The antibody Fv studied here covered a surface of helices and loops on a Desulfobacteraceae response regulator, reaching both ends of the modelled target chain. All structures and binding outcomes below came from computation rather than experiment.

Target: MEQIKKSILIVDDEIYIRQSFIDYFEDRDWLVFDAESCEAALEMLKTQVCSAAIVDIRMTGMNGETFIKNASKTYPDMVFIICTGSPEYEKSEDMIQLSNVADQVFGKPMICIDKLEETILCMFAGKNS

Starting design: VH: EVQLVESGGGLIQPGGSLRLSCVVSGFDVSFHQMSWIRQAPGKGLEWVSVINRLGNIKYADSVKGRFTISRDSSQNTLYLQMNSLRAEDTAVYYCARGSPLSEAWGQGTLVTVSS VL: DIQMTQSPSPLSASVGDRVTITCQASQDIEIFLNWYQQKPGKAPKLLIHDASNLQAGVPSRFSGSGSGTDFTFTISSLQPEDIATYYCQQFDKYPLTFGGGTKVEIK

Predicted structure:
């Protein structure tokens, strides 16, 4: 019987943000990968299977929504969580229509990573966030 | 080892109904995006339907309202319920799993719709 | 609906020849295009995803390139086991659509 592999890709250009997620998820027995840019994340996904991604929207180069659109088409089994420090951010219509993107957008600084993890696990079970 | 095995094809009269099954092994049918693709004899490939891991469904316009895709995790099986069959539905029907899209295929089952 | 036009069809070539198949989309589909091989009596097999990414286990003589509306699939040196029909498929927008196929034969 297959179980969804607990593997997660953290896409954020700030090393301290990535390290906070790495520490949390490794402690909870996830296989954790990180990328400092969306371009690096897309390249990594060519050779590394991941079940989920946490994506920062505001990065230099390719923005996080563009990454999610591309990755969700190629890897339809992945789920995505948006994590942003921008209080004015609202999901575009394209993001709202993607069923593998969590409804809830999480803010930085992240205080409740456990709620973010719960959201991912709920989506793995085929439930909406 | 990933395997997909379609069954349930056969000869049916126009207006009839048929349910195709795709029994999968080596993975859980509910954890992956699953598709039906068909190929009329001597013709090209045509996408029919998809169900993603979260249960969202899309259909080709030519089958919308007549065909229903579904799955059953307890039997590890994908289904295609085909109602109001027409001659133009005659094809080999394939199931496929995909991340990336349609990376693993079954061998197909033939549906013939003829008077 | 996005229409996919493949050419040539059919195609005859000799063993060792470079074979090129083109696929044109009726609108910009970025890189969201796959290439499949289908041998007679068999299910299709994914060779290339996202225009240029070779699936594991696929021989390196196969390659793909292009973006936007114009895509190319290449067999650098045709082998006898490459006799098949090749299909492109866009997955940018639903409904997903395939090209008409290119049957490759050995002369």
């Amino acid at each position: 019987m297959e179980q969804i592999k607990k593997s997660i890709l953290i896409v954020d250009d700030e090393i301290y943000i990535r390290q906070s997620f790495i520490d949390y998820f490794e402690d909870r027995d996830w296989l954790v990968f990180d990328a400092e840019s969306c371009e690096a994340a897309l390249e990594m996904l060519k050779t590394q299977v991941c079940s989920a991604a946490i994506v920062d929207i505001r990065m230099t180069g390719m923005n996080g929504e563009t990454f999610i659109k591309n990755a969700s088409k190629t890897y339809p089994d992945m789920v995505f969580i948006i994590c942003t420090g921008s209080p004015e951010y609202e999901k575009s219509e394209d993001m709202i229509q993607l069923s593998n993107v969590a409804d809830q957008v999480f803010g930085k600084p992240m205080i409740c990573i456990d709620k973010l993890e719960e959201t991912i696990l709920c989506m793995f079970a085929g439930k909406n966030s | 080892e990933v395997q997909l095995v379609e069954s349930g094809g056969g000869l049916i009269q126009p207006g009839g109904s048929l349910r195709l099954s795709c029994v999968v092994s080596g993975f859980d049918v509910s954890f992956h995006q699953m598709s039906w693709i068909r190929q009329a004899p001597g013709k090209g490939l045509e996408w029919v339907s998809v169900i993603n891991r979260l249960g969202n469904i899309k259909y080709a316009d030519s089958v919308k309202g007549r065909f229903t895709i579904s799955r059953d995790s307890s039997q590890n099986t994908l289904y295609l319920q085909m109602n109001s069959l027409r001659a133009e539905d005659t094809a080999v029907y394939y199931c496929a799993r995909g991340s990336p899209l349609s990376e693993a295929w079954g061998q197909g089952t033939l549906v013939t719709v003829s008077s | 609906d996005i229409q996919m036009t493949q050419s040539p069809s059919p195609l005859s070539a000799s063993v060792g020849d470079r074979v090129t198949i083109t696929c044109q989309a009726s609108q910009d589909i970025e890189i969201f295009l796959n290439w499949y091989q289908q041998k007679p009596g068999k299910a299709p097999k994914l060779l290339i995803h996202d225009a240029s990414n070779l699936q594991a286990g696929v021989p390196s003589r196969f390659s793909g390139s292009g973006s936007g509306t114009d895509f190319t699939f290449t067999i650098s040196s045709l082998q006898p086991e490459d006799i098949a029909t090749y299909y492109c498929q866009q997955f940018d927008k639903y409904p997903l659509t395939f090209g008409g196929g290119t049957k490759v034969e050995i002369k």

Numbering is sequential along each chain. Binder residues carry the prefix VH or VL, and unprefixed residues belong to the target. Initially, VH gripped Pro76 and Asp77, while VL lay against Lys73 and Thr74.

## Mutant 1: three loops

VH R53L replaced an arginine hydrogen-bonded to the backbone of Asp77, Met123 and Phe124. Alongside it came VH L101W, where leucine grazed Thr74, and VL N53T, where asparagine rested on Lys46. It seemed from the model that the combination left affinity far lower. No reliable pose emerged, and the three effects could not be separated.

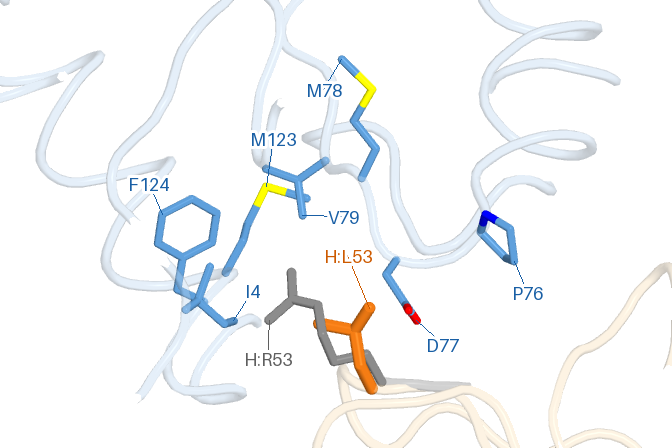
VH R53L near Asp77, Met123 and Phe124, with the old side chain gray, the new one orange and target residues blue. These views use one predicted model apiece and draw its polar contacts as dashes; a bond that most other predictions lack is treated as absent in the text.

## Mutant 2: VH 101

VH L101W was made alone, replacing the leucine that grazed Thr74. The model indicated a greatly weakened interface. Again the pose was uncertain, suggesting that tryptophan did not fit this background and could by itself explain the previous result.

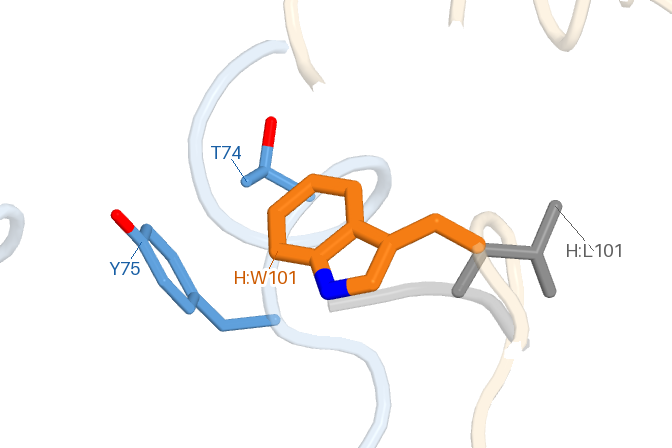
VH L101W laid onto the earlier pose, beside Thr74 and Tyr75.

## Mutant 3: VH 53, VH 98 and VL 53

VH R53L and VL N53T were now joined by VH G98Y, at a glycine that barely reached Pro76 and Asp77. Set against the starting design, this variant was a stronger predicted binder, and it became the running best.

VH Leu53 traded backbone hydrogen bonds for packing on Asp77, Phe124 and Lys127. VH Tyr98 lay against Pro76, VL Thr53 stayed on Lys46, and VH Ser30 gained hydrogen bonds to Lys127 and Asn128. Aromatic rings pack well on proline, and leucine suits phenylalanine, but no single mutation could be credited. VH Leu101 now lay along Lys46, Thr47, Gln48 and Val49.

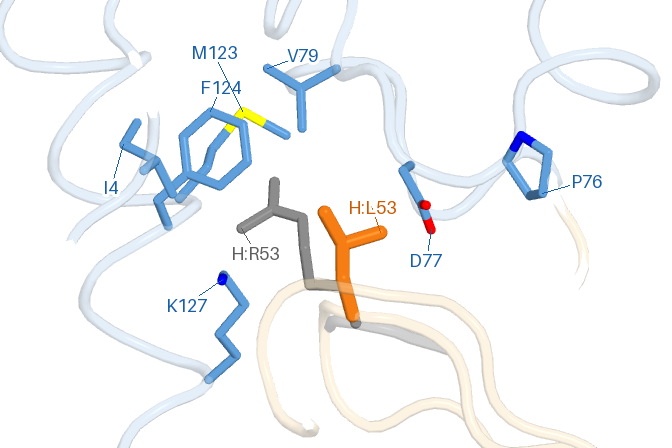
VH R53L among Asp77, Phe124 and Lys127.

## Mutant 4: CDR-H3

VH P100L replaced a proline packed on Thr74 and Tyr75, and VH L101F altered its neighbour along Lys46 to Val49. There was reason to expect weaker binding. VH Leu100 kept the proline's partners and VH Phe101 exchanged Gln48 for Tyr75, but CDR-H1 lost Lys127 and Asn128. Removing the rigid proline may have altered how the Fv sat.

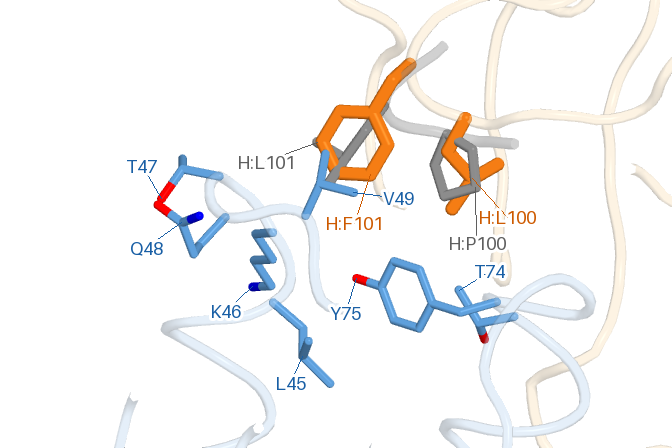
VH P100L and L101F beside Lys46, Val49, Thr74 and Tyr75.

## Mutant 5: around Thr74

VL D50A removed a hydrogen bond to Thr74, VL F91Y modified a ring packed on Lys73, and VH F27L changed a residue without stable target contact. Predicted affinity appeared to stay about where it was, and the mutations were not kept. VL Ala50 lost contact and VH Leu27 only brushed Glu2, but VL Tyr91 hydrogen-bonded to Thr74, perhaps compensating. VH Arg97 also gained a salt bridge to Asp77, while VH Ser30 lost its hydrogen bonds.

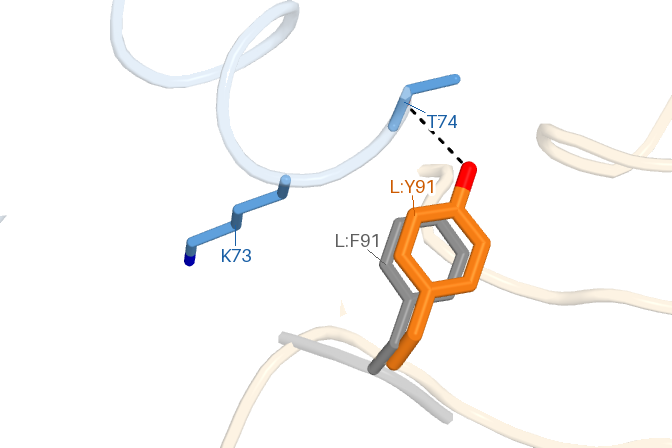
VL F91Y beside Lys73 and Thr74.

## Mutant 6: CDR-L1 and VH 101

VL E30G removed a salt bridge to Lys69, VL F32A removed a ring lying on Asn70 and Lys73, and VH L101Q replaced the leucine along Lys46 to Val49. The model reported a weaker interface. Both VL positions lost contact, probably costing more than VH Gln101 recovered by touching Tyr75 and hydrogen-bonding to the Leu45 backbone.

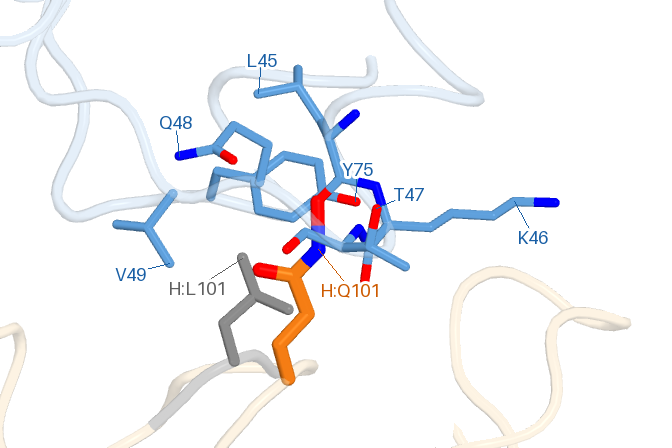
VH L101Q near Leu45, Val49 and Tyr75.

## Mutant 7: VH 56, VH 100 and VL 32

VH N56Y replaced a hydrogen-bond partner of Ser99, VH P100Q the proline on Thr74 and Tyr75, and VL F32W the ring on Asn70 and Lys73. Against the running best, this variant was a far weaker predicted binder. It had no dependable pose, so crowding by the larger side chains remained a conjecture.

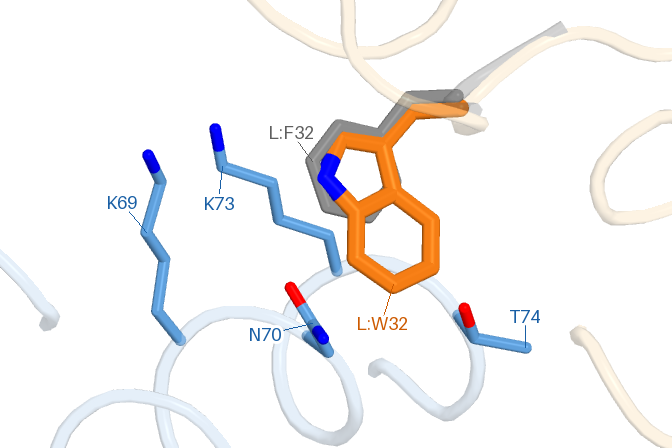
VL F32W laid onto the earlier pose, near Asn70 and Lys73.

## Mutant 8: VH 52

VH N52S shortened another residue hydrogen-bonded to Ser99. There was reason to expect stronger binding, and this mutant became the running best. The serine barely reached Ser99 and VH Leu54 lost Asn100, so the contacts did not explain the gain.

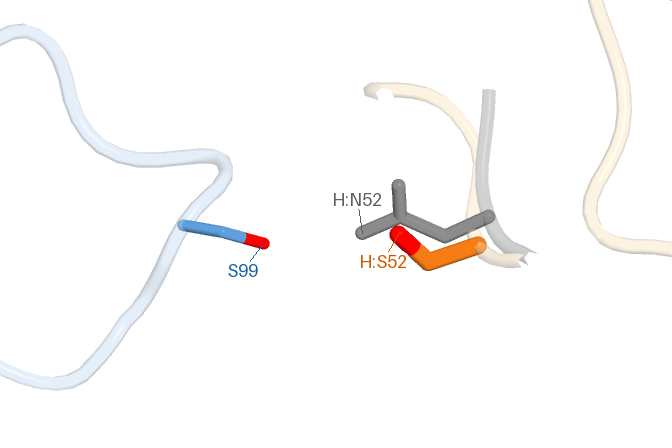
VH N52S beside Ser99.

## Mutant 9: the VL rings

VL F32N and F91H replaced two phenylalanines packed on Lys73, the former also touching Asn70. Modelled affinity appeared far lower. VL His91 still packed on Lys73, but VL Asn32 left Asn70 and hardly touched the lysine. Lysine's long hydrocarbon stem probably favoured nonpolar rings over these polar replacements.

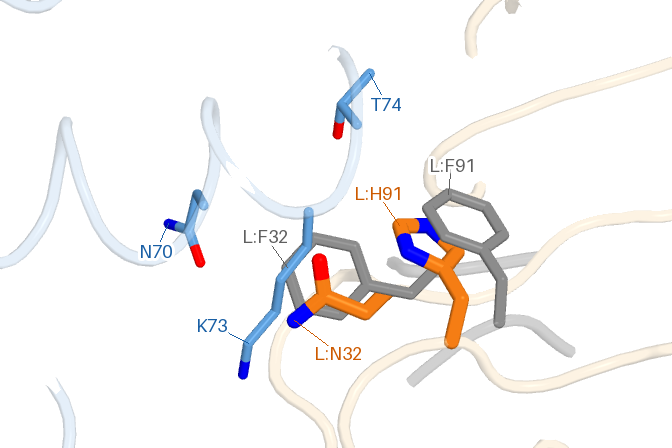
VL F32N and F91H around Asn70, Lys73 and Thr74.

## Mutant 10: VH 31

VH F31L replaced a ring resting on Gln3, Ile4 and Lys127. According to the model, the interface was about as strong as before, and the mutation was not adopted. Leucine retained only Ile4, suggesting that this hydrophobic contact was the useful one.

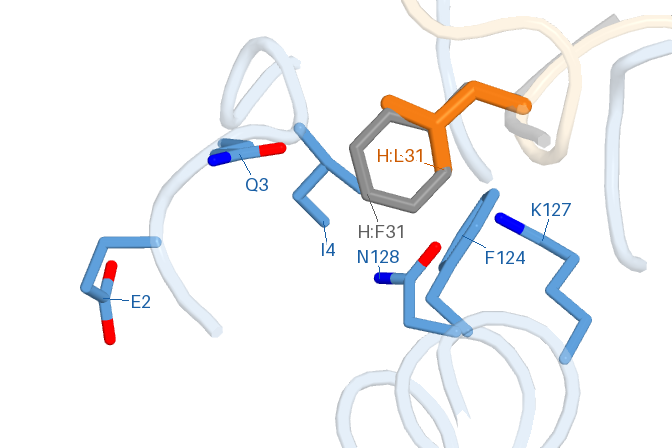
VH F31L near Gln3, Ile4 and Lys127.

## Mutant 11: VH 28 and 101

VH D28E lengthened an aspartate touching Met1, and VH L101I changed the leucine along Lys46 to Val49. Beside the running best, this variant was a weaker predicted binder. VH Glu28 only grazed Glu2, a like charge, and VH Ile101 kept just Val49. Branching close to the backbone may have limited isoleucine's reach.

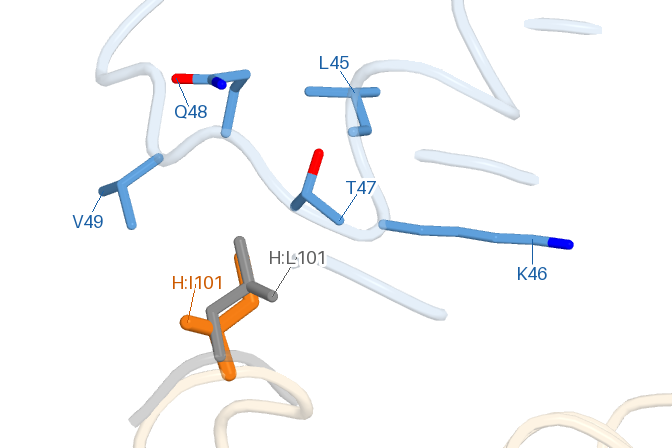
VH L101I beside Lys46, Gln48 and Val49.

## Mutant 12: VH 31, 100 and 101

VH L101I was combined with VH F31T, at the ring on Gln3, Ile4 and Lys127, and VH P100V, at the proline on Thr74 and Tyr75. Weaker binding was to be expected. VH Thr31 left Ile4, VH Val100 kept only Tyr75, and VH Ile101 only Val49. VH His32 also lost its hydrogen bond to Asp77. These β-branched residues apparently covered too little surface.

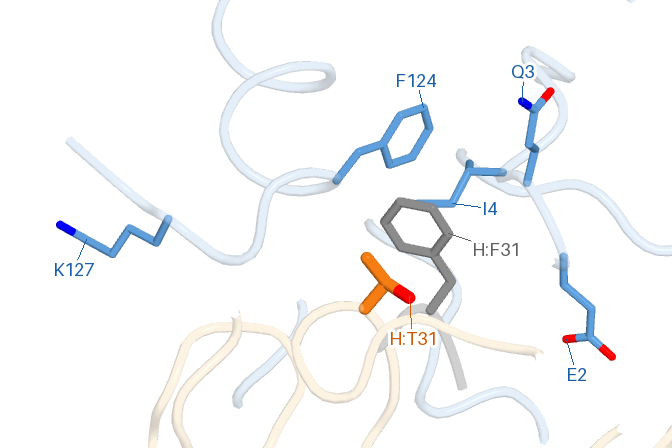
VH F31T near Gln3, Ile4 and Phe124.

## Mutant 13: VH 56 and 101

VH N56D changed an asparagine by now barely touching Ser99, and VH L101W again replaced the leucine, which lay along Lys46 to Val49. The pair appeared to raise predicted affinity, giving a new running best.

VH Trp101 hydrogen-bonded to the Leu45 backbone and packed on Leu45, Gln48, Val49, Cys50, Tyr75 and Met78. VH Asp56 hydrogen-bonded to Ser99, and VH Leu54 regained Ser99 and Asn100. Either mutation could have contributed. An indole, with its broad face and NH donor, suits such a largely hydrophobic pocket. The contrast with mutant 2 suggested that the intervening changes, possibly VH G98Y, had positioned the loop to reach it.

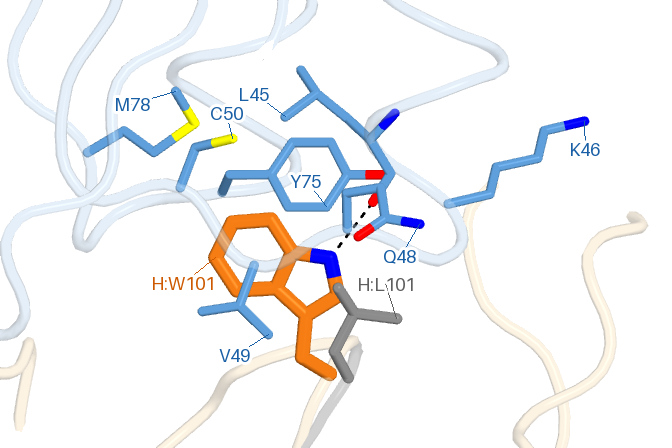
VH L101W among Leu45, Val49, Cys50, Tyr75 and Met78.

## Mutant 14: VH 56, VH 101 and VL 91

VH D56N altered the hydrogen-bond partner of Ser99, VH W101I replaced the tryptophan in the pocket, and VL F91H changed a ring on Lys73. The model indicated a much weaker interface. VH Ile101 touched only Val49, and VH Asn56 packed on Ser99 without hydrogen bonding. VL His91 gained a hydrogen bond to the Lys73 backbone, which probably could not offset the vacated pocket.

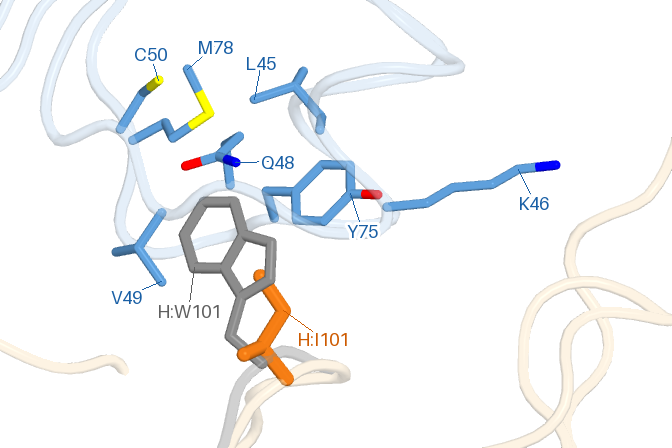
VH W101I near Leu45, Val49, Tyr75 and Met78.

## Mutant 15: a hydroxyl at VH 31

VH F31Y modified the ring then packed on Gln3, Ile4 and Phe124. Set against the running best, the variant was a roughly equivalent predicted binder and was not retained. Tyrosine kept Ile4 and Phe124 and hydrogen-bonded to Asn128 while losing Gln3, apparently an even exchange.

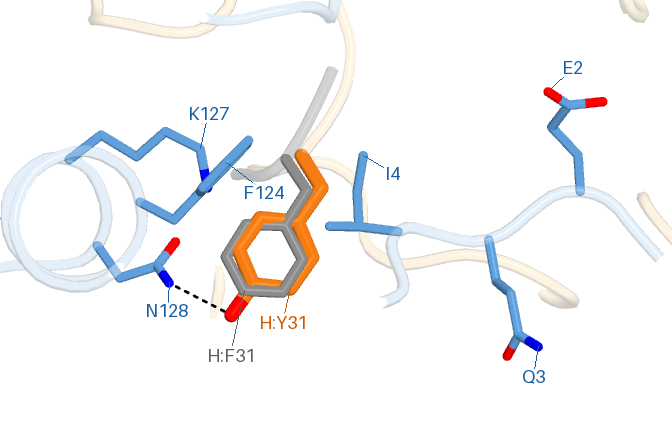
VH F31Y near Ile4, Phe124 and Asn128.

## What the predictions favoured

The best design was mutant 13, carrying VH N52S, R53L, N56D, G98Y and L101W with VL N53T. Its interface was confidently modelled, and its predicted binding was far stronger than that of the starting design.

Final design: VH: EVQLVESGGGLIQPGGSLRLSCVVSGFDVSFHQMSWIRQAPGKGLEWVSVISLLGDIKYADSVKGRFTISRDSSQNTLYLQMNSLRAEDTAVYYCARYSPWSEAWGQGTLVTVSS VL: DIQMTQSPSPLSASVGDRVTITCQASQDIEIFLNWYQQKPGKAPKLLIHDASTLQAGVPSRFSGSGSGTDFTFTISSLQPEDIATYYCQQFDKYPLTFGGGTKVEIK

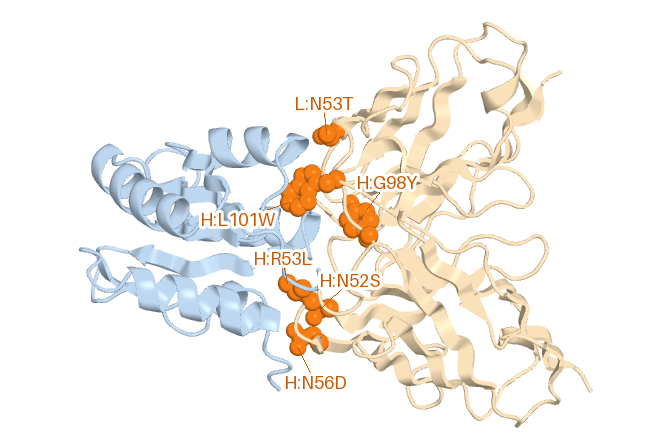
The final complex, with the target pale blue, the binder pale orange and side chains differing from the start as orange spheres.

At the centre, the predictions favoured tyrosine at VH 98 against Pro76, proline at VH 100 on Thr74 and Tyr75, and hydrogen bonds from VH His32 and Gln33 to Asp77. Tryptophan at VH 101 suited the pocket of Leu45, Val49, Tyr75 and Met78, though not in the starting background. Lys73 was best met by nonpolar rings at VL 32 and 91 and a salt bridge from VL Asp92, and Thr74 by a hydrogen bond from VL Asp50 or Tyr91.

Towards the edges, the favoured design placed leucines at VH 53 and 54 on Phe124 and Met123, with serine at VH 52 and aspartate at VH 56 near Ser99. Phenylalanine, leucine and tyrosine at VH 31 all served to cover Ile4. Although the evidence came from combined mutations, the predictions argued against replacing VH Pro100, placing isoleucine at VH 101, putting histidine at VL 91, or making VL 32 small or polar.